# Tuning an antibody against ribosomal protein uL18

The starting design is an antibody Fv modelled against a helix and neighbouring strand of bacterial large ribosomal subunit protein uL18.

Target: MARLNKISDRARKVKGTSERPRLAVHKSIRHITAQIVDDEKAVTLAYAVSGKEDKNNVETAKKIGAEIAQKAQAAGIKKVNFDRRRYLYHGKIKALADAARAGGLEF

Starting design: VH: QITLKESGPTLVKPTQTLTLTCTVSGFSRNPYLDHWIRQPPGKALEWLGVILLIDNKKYNAAFMSRLTITKDNSKNQVVLTMNNMDPVDTATYYCARAQIPILALNYWGQGTLVTVSS VL: DIQMTQSPSSLSASVGDRVTITCKASQDIINSLAWYQQKPGKAPKLLIYDANRRYTGVPDRFSGSGYGTDFTFTISSLQPEDIATYFCQQYATLVLTFGQGTKLEIK

Numbering is sequential along each chain. Antibody residues carry a VH or VL label; unlabelled residues belong to the target.

VH Pro31, Ile100 and Pro101 cover the strand at Val43, Leu45 and Tyr47. Along the helix, VH Leu103 and VL Ile30 provide packing, VL Ser32 hydrogen-bonds to Gln70, and VL Asp50 forms a salt bridge with Lys71.

All structures and outcomes here are computed, with nothing measured in a lab.

## 1. VH R29L and VL I29E/S32K/L94W

Q: Do these mutations help or hurt?

A: They hurt predicted binding badly. VL Ser32's small hydroxyl gives way to a long, charged chain, and tryptophan adds bulk beside Ala74. Crowding is plausible, but no reliable pose emerges to check it.

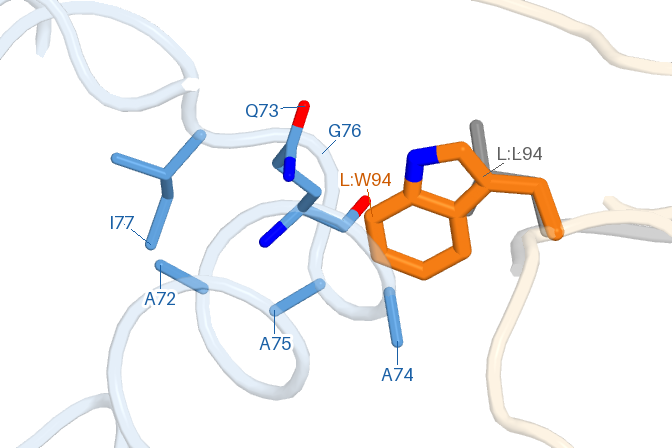
VL L94W overlaid on the earlier pose near Gln73, Ala74 and Ala75, with the old side chain gray, the new orange and target residues blue. The close-ups each come from a single predicted structure, whose polar contacts are dashed; a bond that most other predictions lack is treated as absent in the text.

## 2. VH I54A/I100L and VL I30L/A92T

Q: What is expected relative to the running best?

A: Binding is likely much improved. VH Leu100 keeps Leu45 and also reaches Ala75, perhaps because leucine branches farther from the backbone. VL Leu30 and Thr92 keep their predecessors' partners, while VH Ala54 makes no lasting contact. Nearby, VL Tyr67 gains a hydrogen bond to Glu67. No mutation can be credited alone, and all four enter the running best.

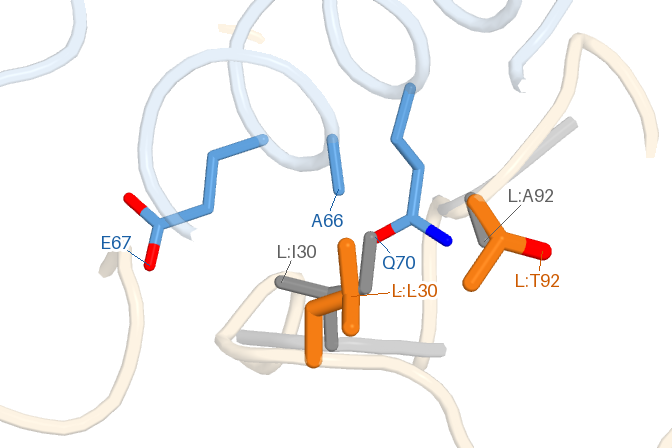
VL I30L/A92T beside Ala66, Glu67 and Gln70.

## 3. VH L52I/L100P and VL N31S/S32T

Q: How does this candidate look for binding?

A: Poor; predicted binding deteriorates sharply. VH Pro100 loses Ala75, and VL Thr32 lacks serine's hydrogen bond to Gln70. A new bond from VL Ser31 to Glu67 apparently cannot compensate.

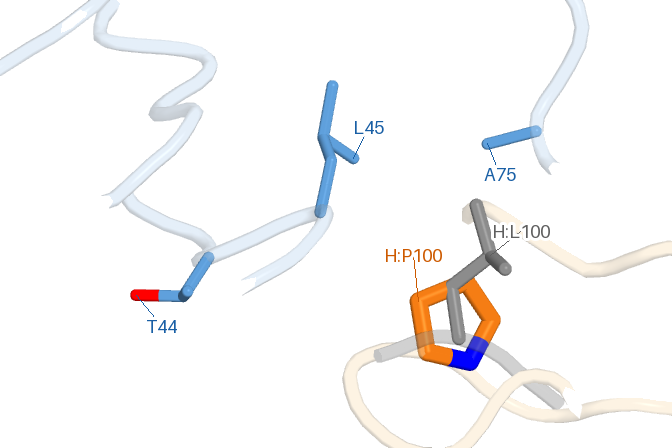
VH L100P beside Thr44, Leu45 and Ala75.

## 4. VH N30G/L33N and VL L30Y/L94V

Q: Does this set help or hurt?

A: It hurts greatly in the model. VH Gly30 has no side chain to rest against Val43, and VL Tyr30 loses Ala66. The bond from VL Ser32 to Gln70 also disappears, suggesting that the larger ring disturbs its loop.

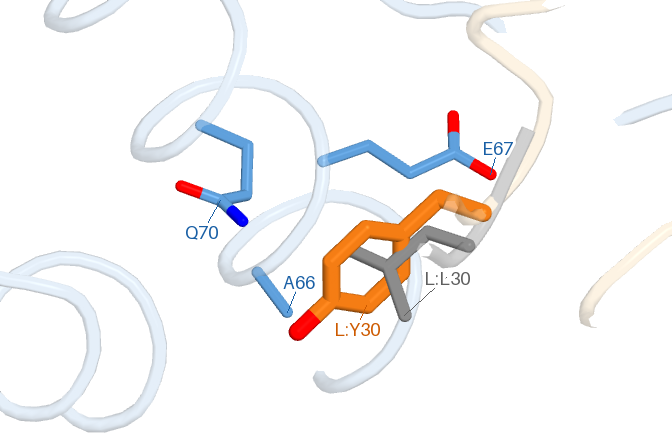
VL L30Y beside Ala66, Glu67 and Gln70.

## 5. VL I29H/Y91D

Q: How should this pair compare with the running best?

A: Binding is likely much impaired, with no dependable pose. The original residues only graze Gln70 and Ala74, so direct contacts explain little; they may instead support the antibody's loops.

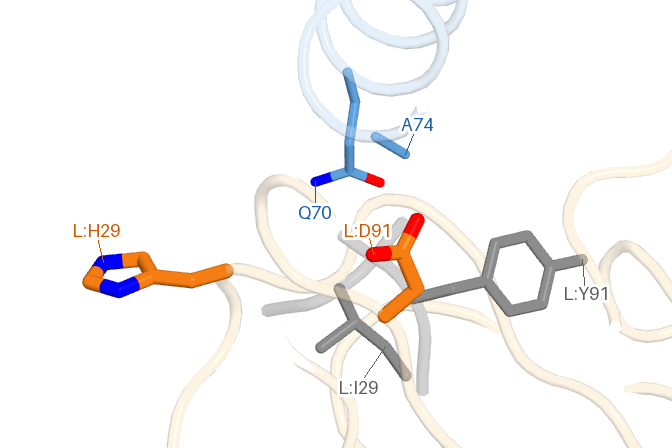
VL I29H/Y91D overlaid on the earlier pose near Gln70 and Ala74.

## 6. VH L100I/L103F and VL I29H/T92F

Q: What is the outlook for binding?

A: Poor, with a large predicted decline. VH Ile100 gives up Ala75, and VH Pro101 loses Thr44. VH Phe103 adds Ala46 and VL Phe92 makes a backbone hydrogen bond to Gln70, but the rings may compromise the surrounding fit.

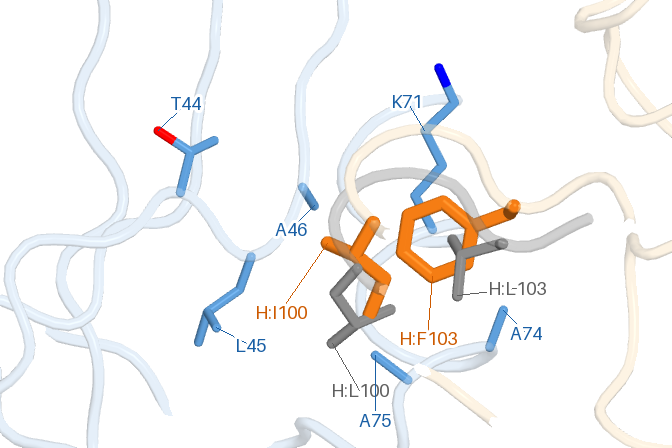
VH L100I/L103F among Leu45, Ala46, Lys71 and Ala75.

## 7. VH L33W/P101I

Q: Does this pair help or hurt?

A: It hurts predicted binding severely, leaving the pose uncertain. In the running best, VH Pro101 rests on Thr44 and Ala46. Removing its rigid ring may loosen the loop, while tryptophan may crowd the helix end.

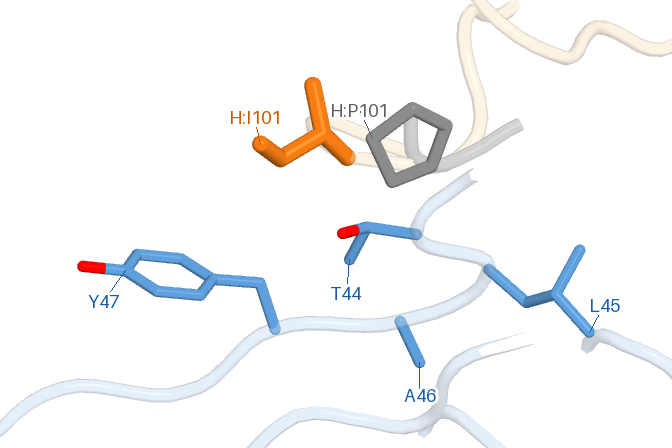
VH P101I beside Thr44, Leu45, Ala46 and Tyr47.

## 8. VH L33D and VL L30V/Y91N/L94N

Q: What is expected against the running best?

A: Binding is likely far weaker. Three residues bordering Ala74 become more polar, and valine shortens the side chain lying across Ala66, Glu67 and Gln70. Without a trustworthy pose, lost hydrophobic packing remains a guess.

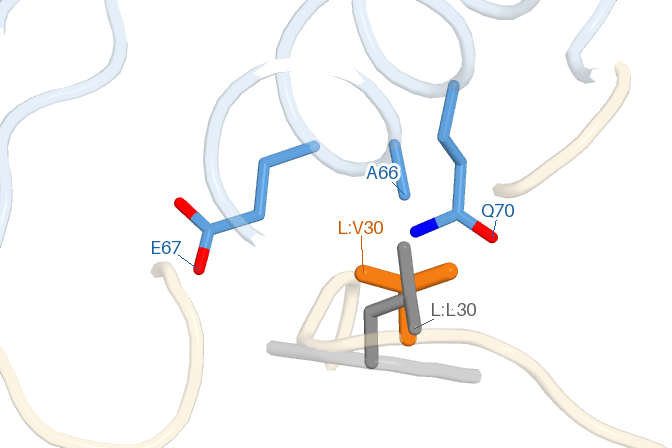
VL L30V beside Ala66, Glu67 and Gln70.

## 9. VH N30Y/L103I and VL S32T/R53H

Q: How does this combination look?

A: Poor; computed binding falls steeply. VH Ile103 loses Ala75, and VL Thr32 again lacks the hydrogen bond to Gln70. Both introduce branching next to the backbone, which may fit badly against this helix.

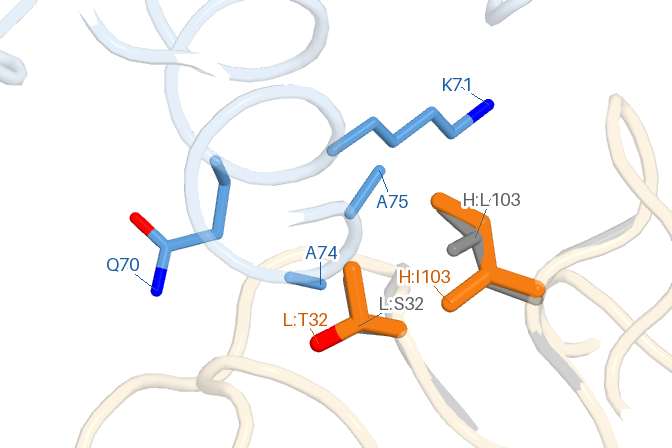
VH L103I and VL S32T beside Gln70, Lys71, Ala74 and Ala75.

## 10. VH L33V/L52R and VL L30Q/L94V

Q: Do these changes help or hurt?

A: They hurt predicted binding. VH Arg52 hydrogen-bonds to the Gln73 backbone and VH Val33 meets Ala75, but VL Gln30 loses Ala66 and Gln70. Giving up that leucine's nonpolar surface may outweigh the gains.

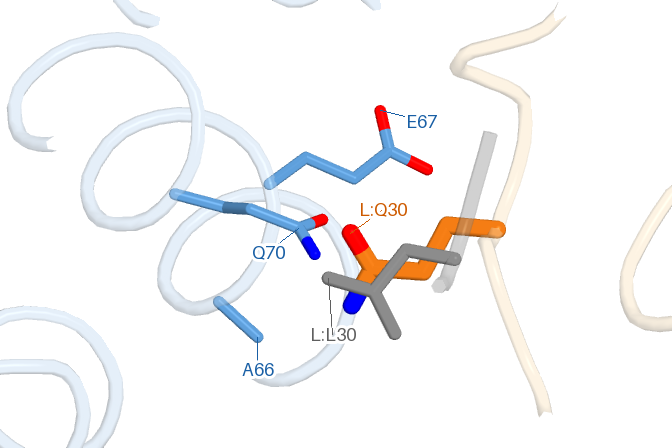
VL L30Q beside Ala66, Glu67 and Gln70.

## 11. VL I29V/D50G

Q: Where should this pair stand against the running best?

A: Far behind in predicted binding. Glycine removes the negative charge paired with Lys71, a plausible cause, although the mutations come together and the model settles on no clear pose.

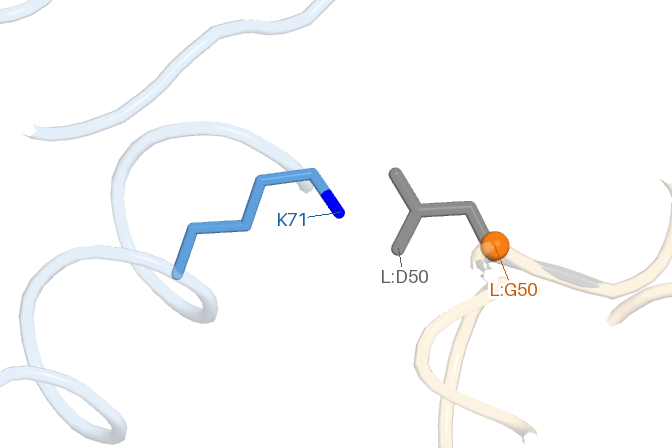
VL D50G overlaid on the earlier pose near Lys71.

## 12. VH L52S/L53Q

Q: How do these polar replacements look?

A: Poor; modelled binding deteriorates greatly, and the antibody sits differently. VH Ser52 now lies against Ala74, which VH Gln53 brushes. The leucines only skim Ala75, Gly76 and Lys41, yet may help maintain the original orientation.

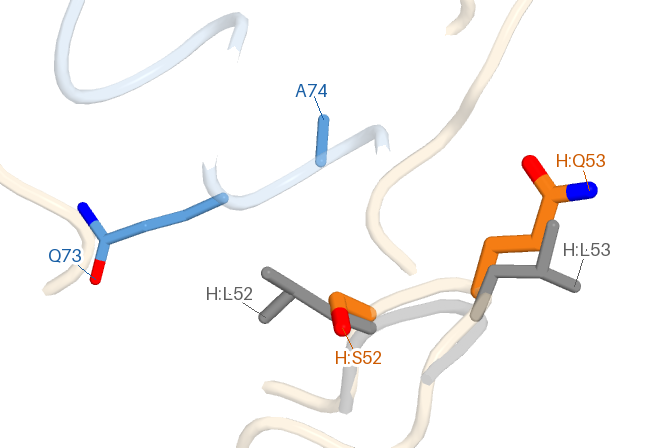
VH L52S/L53Q near Gln73 and Ala74, with the old binder overlaid on the new pose.

## 13. VH L103M and VL T92H

Q: Do these two help or hurt?

A: They hurt substantially in the prediction. Both positions keep their partners, and VH Leu100 loses Ala75 while VH Leu52 and Leu53 gain contacts. These shifts do not readily explain so large a drop.

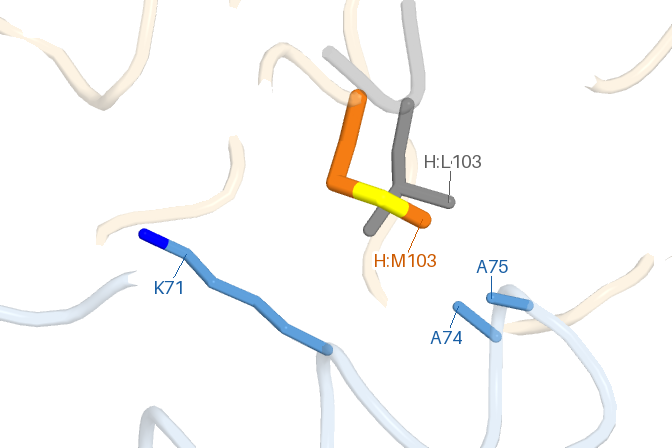
VH L103M beside Lys71, Ala74 and Ala75.

## 14. VH L33W/P101Y

Q: What should these aromatics do relative to the running best?

A: They likely impair binding greatly. In a changed pose, VH Tyr101 leaves the strand and hydrogen-bonds to Asp54 and Lys63, while VH Trp33 bonds to Gln70. The original arrangement may lack room for these rings.

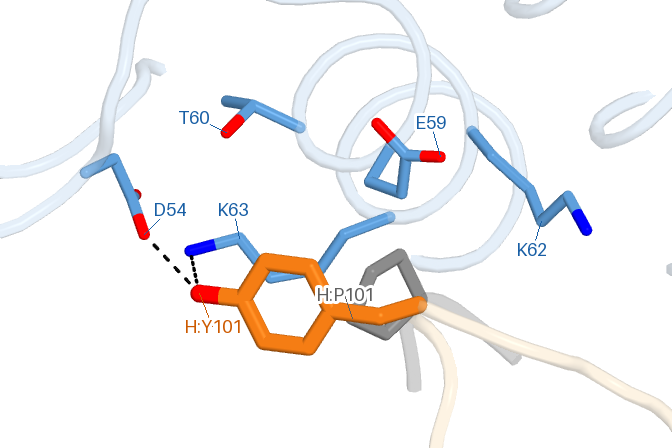
VH P101Y near Asp54, Glu59, Thr60 and Lys63, with the old binder overlaid on the new pose.

## 15. VH P31L and VL L94I

Q: How does this pair look for binding?

A: Unremarkable, with predicted binding about unchanged. VH Leu31 keeps Leu45 and adds Lys41 and Val43, while VL Ile94 settles against Ala74. VH Arg29 loses Val43, possibly offsetting those gains. Neither mutation is kept.

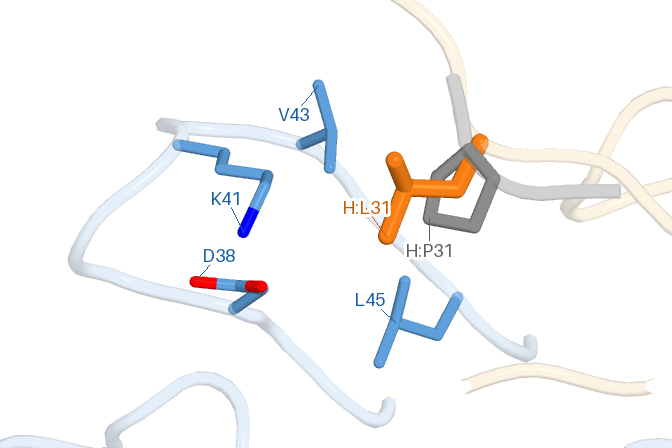
VH P31L beside Lys41, Val43 and Leu45.

## 16. VH L53K and VL D50I/T92I/L94F

Q: Does this combination help or hurt?

A: It hurts computed binding heavily, and no convincing pose results. VL Ile50 cannot form the salt bridge to Lys71, and VL Phe94 may be too bulky for the helix end.

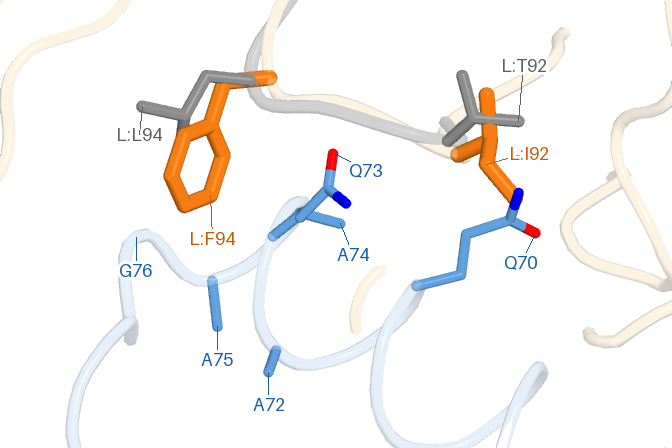
VL T92I/L94F overlaid on the earlier pose near Gln70, Gln73 and Ala74.

## 17. VL Y91D/T92A

Q: How should this candidate fare against the running best?

A: Binding is likely much worse, with the pose unresolved. Alanine trims the side chain touching Gln70, and aspartate puts charge near Ala74. All three candidates replacing VL Tyr91 lack a reliable pose, suggesting a structural role, though none isolates it.

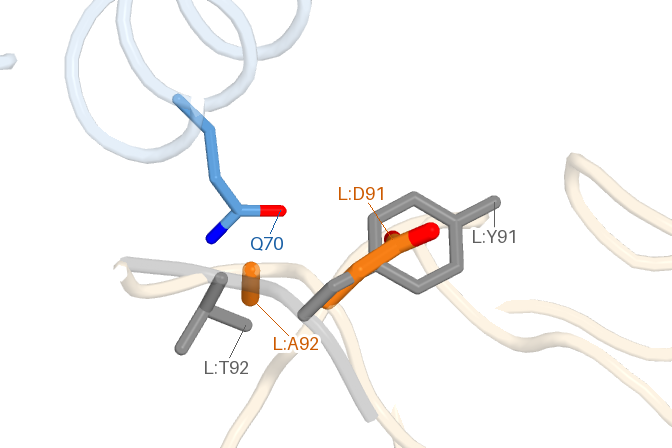
VL Y91D/T92A overlaid on the earlier pose near Gln70.

## 18. VH N56K and VL L94A

Q: How do these mutations look for binding?

A: Promising: predicted binding improves. Where VH Asn56 makes no lasting contact, the longer lysine hydrogen-bonds to the Gly76 backbone. VL Ala94 only brushes Gln73 and Ala74, perhaps leaving room for closer approach. VH Leu52 gains Ala75 as VH Leu100 loses it, and VH Leu53 meets Leu45 and bonds backbone to backbone with Ala75. Both mutations join the running best, their separate effects unknown.

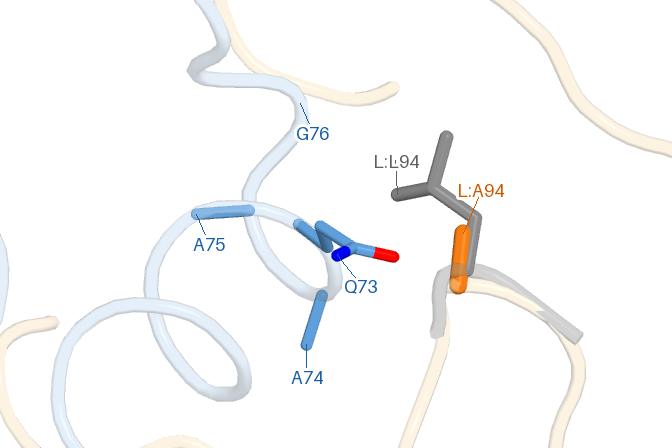
VL L94A beside Gln73, Ala74, Ala75 and Gly76.

## What this target wants

Candidate 18 is the overall best, with predicted binding far better than the start. It carries VH I54A/N56K/I100L and VL I30L/A92T/L94A.

Final design: VH: QITLKESGPTLVKPTQTLTLTCTVSGFSRNPYLDHWIRQPPGKALEWLGVILLADKKKYNAAFMSRLTITKDNSKNQVVLTMNNMDPVDTATYYCARAQLPILALNYWGQGTLVTVSS VL: DIQMTQSPSSLSASVGDRVTITCKASQDILNSLAWYQQKPGKAPKLLIYDANRRYTGVPDRFSGSGYGTDFTFTISSLQPEDIATYFCQQYTTAVLTFGQGTKLEIK

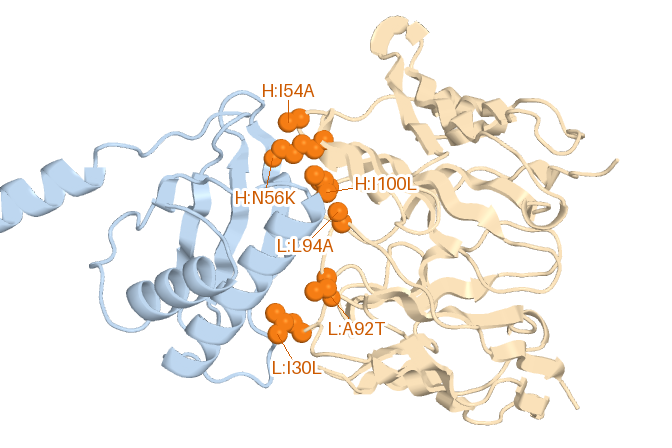
The final complex, with the target pale blue, the binder pale orange and side chains differing from the start as orange spheres.

The predictions favor medium-sized nonpolar side chains across the strand and helix end: VH Leu53 and Leu100 on Leu45, VH Pro101 on Thr44 and Ala46, and VH Leu33, Leu52 and Leu103 around Ala75. Along the helix, they favor packing from VL Leu30 and Thr92.

Polar partners complete the modelled fit: VL Asp50 for Lys71, small VL Ser32 for Gln70, VL Tyr67 for Glu67, and long VH Arg29 and Lys56 for exposed target backbone.

Because mutations come in groups, these preferences are inferences. The predictions argue against removing the salt bridge, replacing VL Tyr91, making the leucine patch polar, or forcing aromatic rings into VH positions 33, 101 and 103 or VL positions 30 and 94.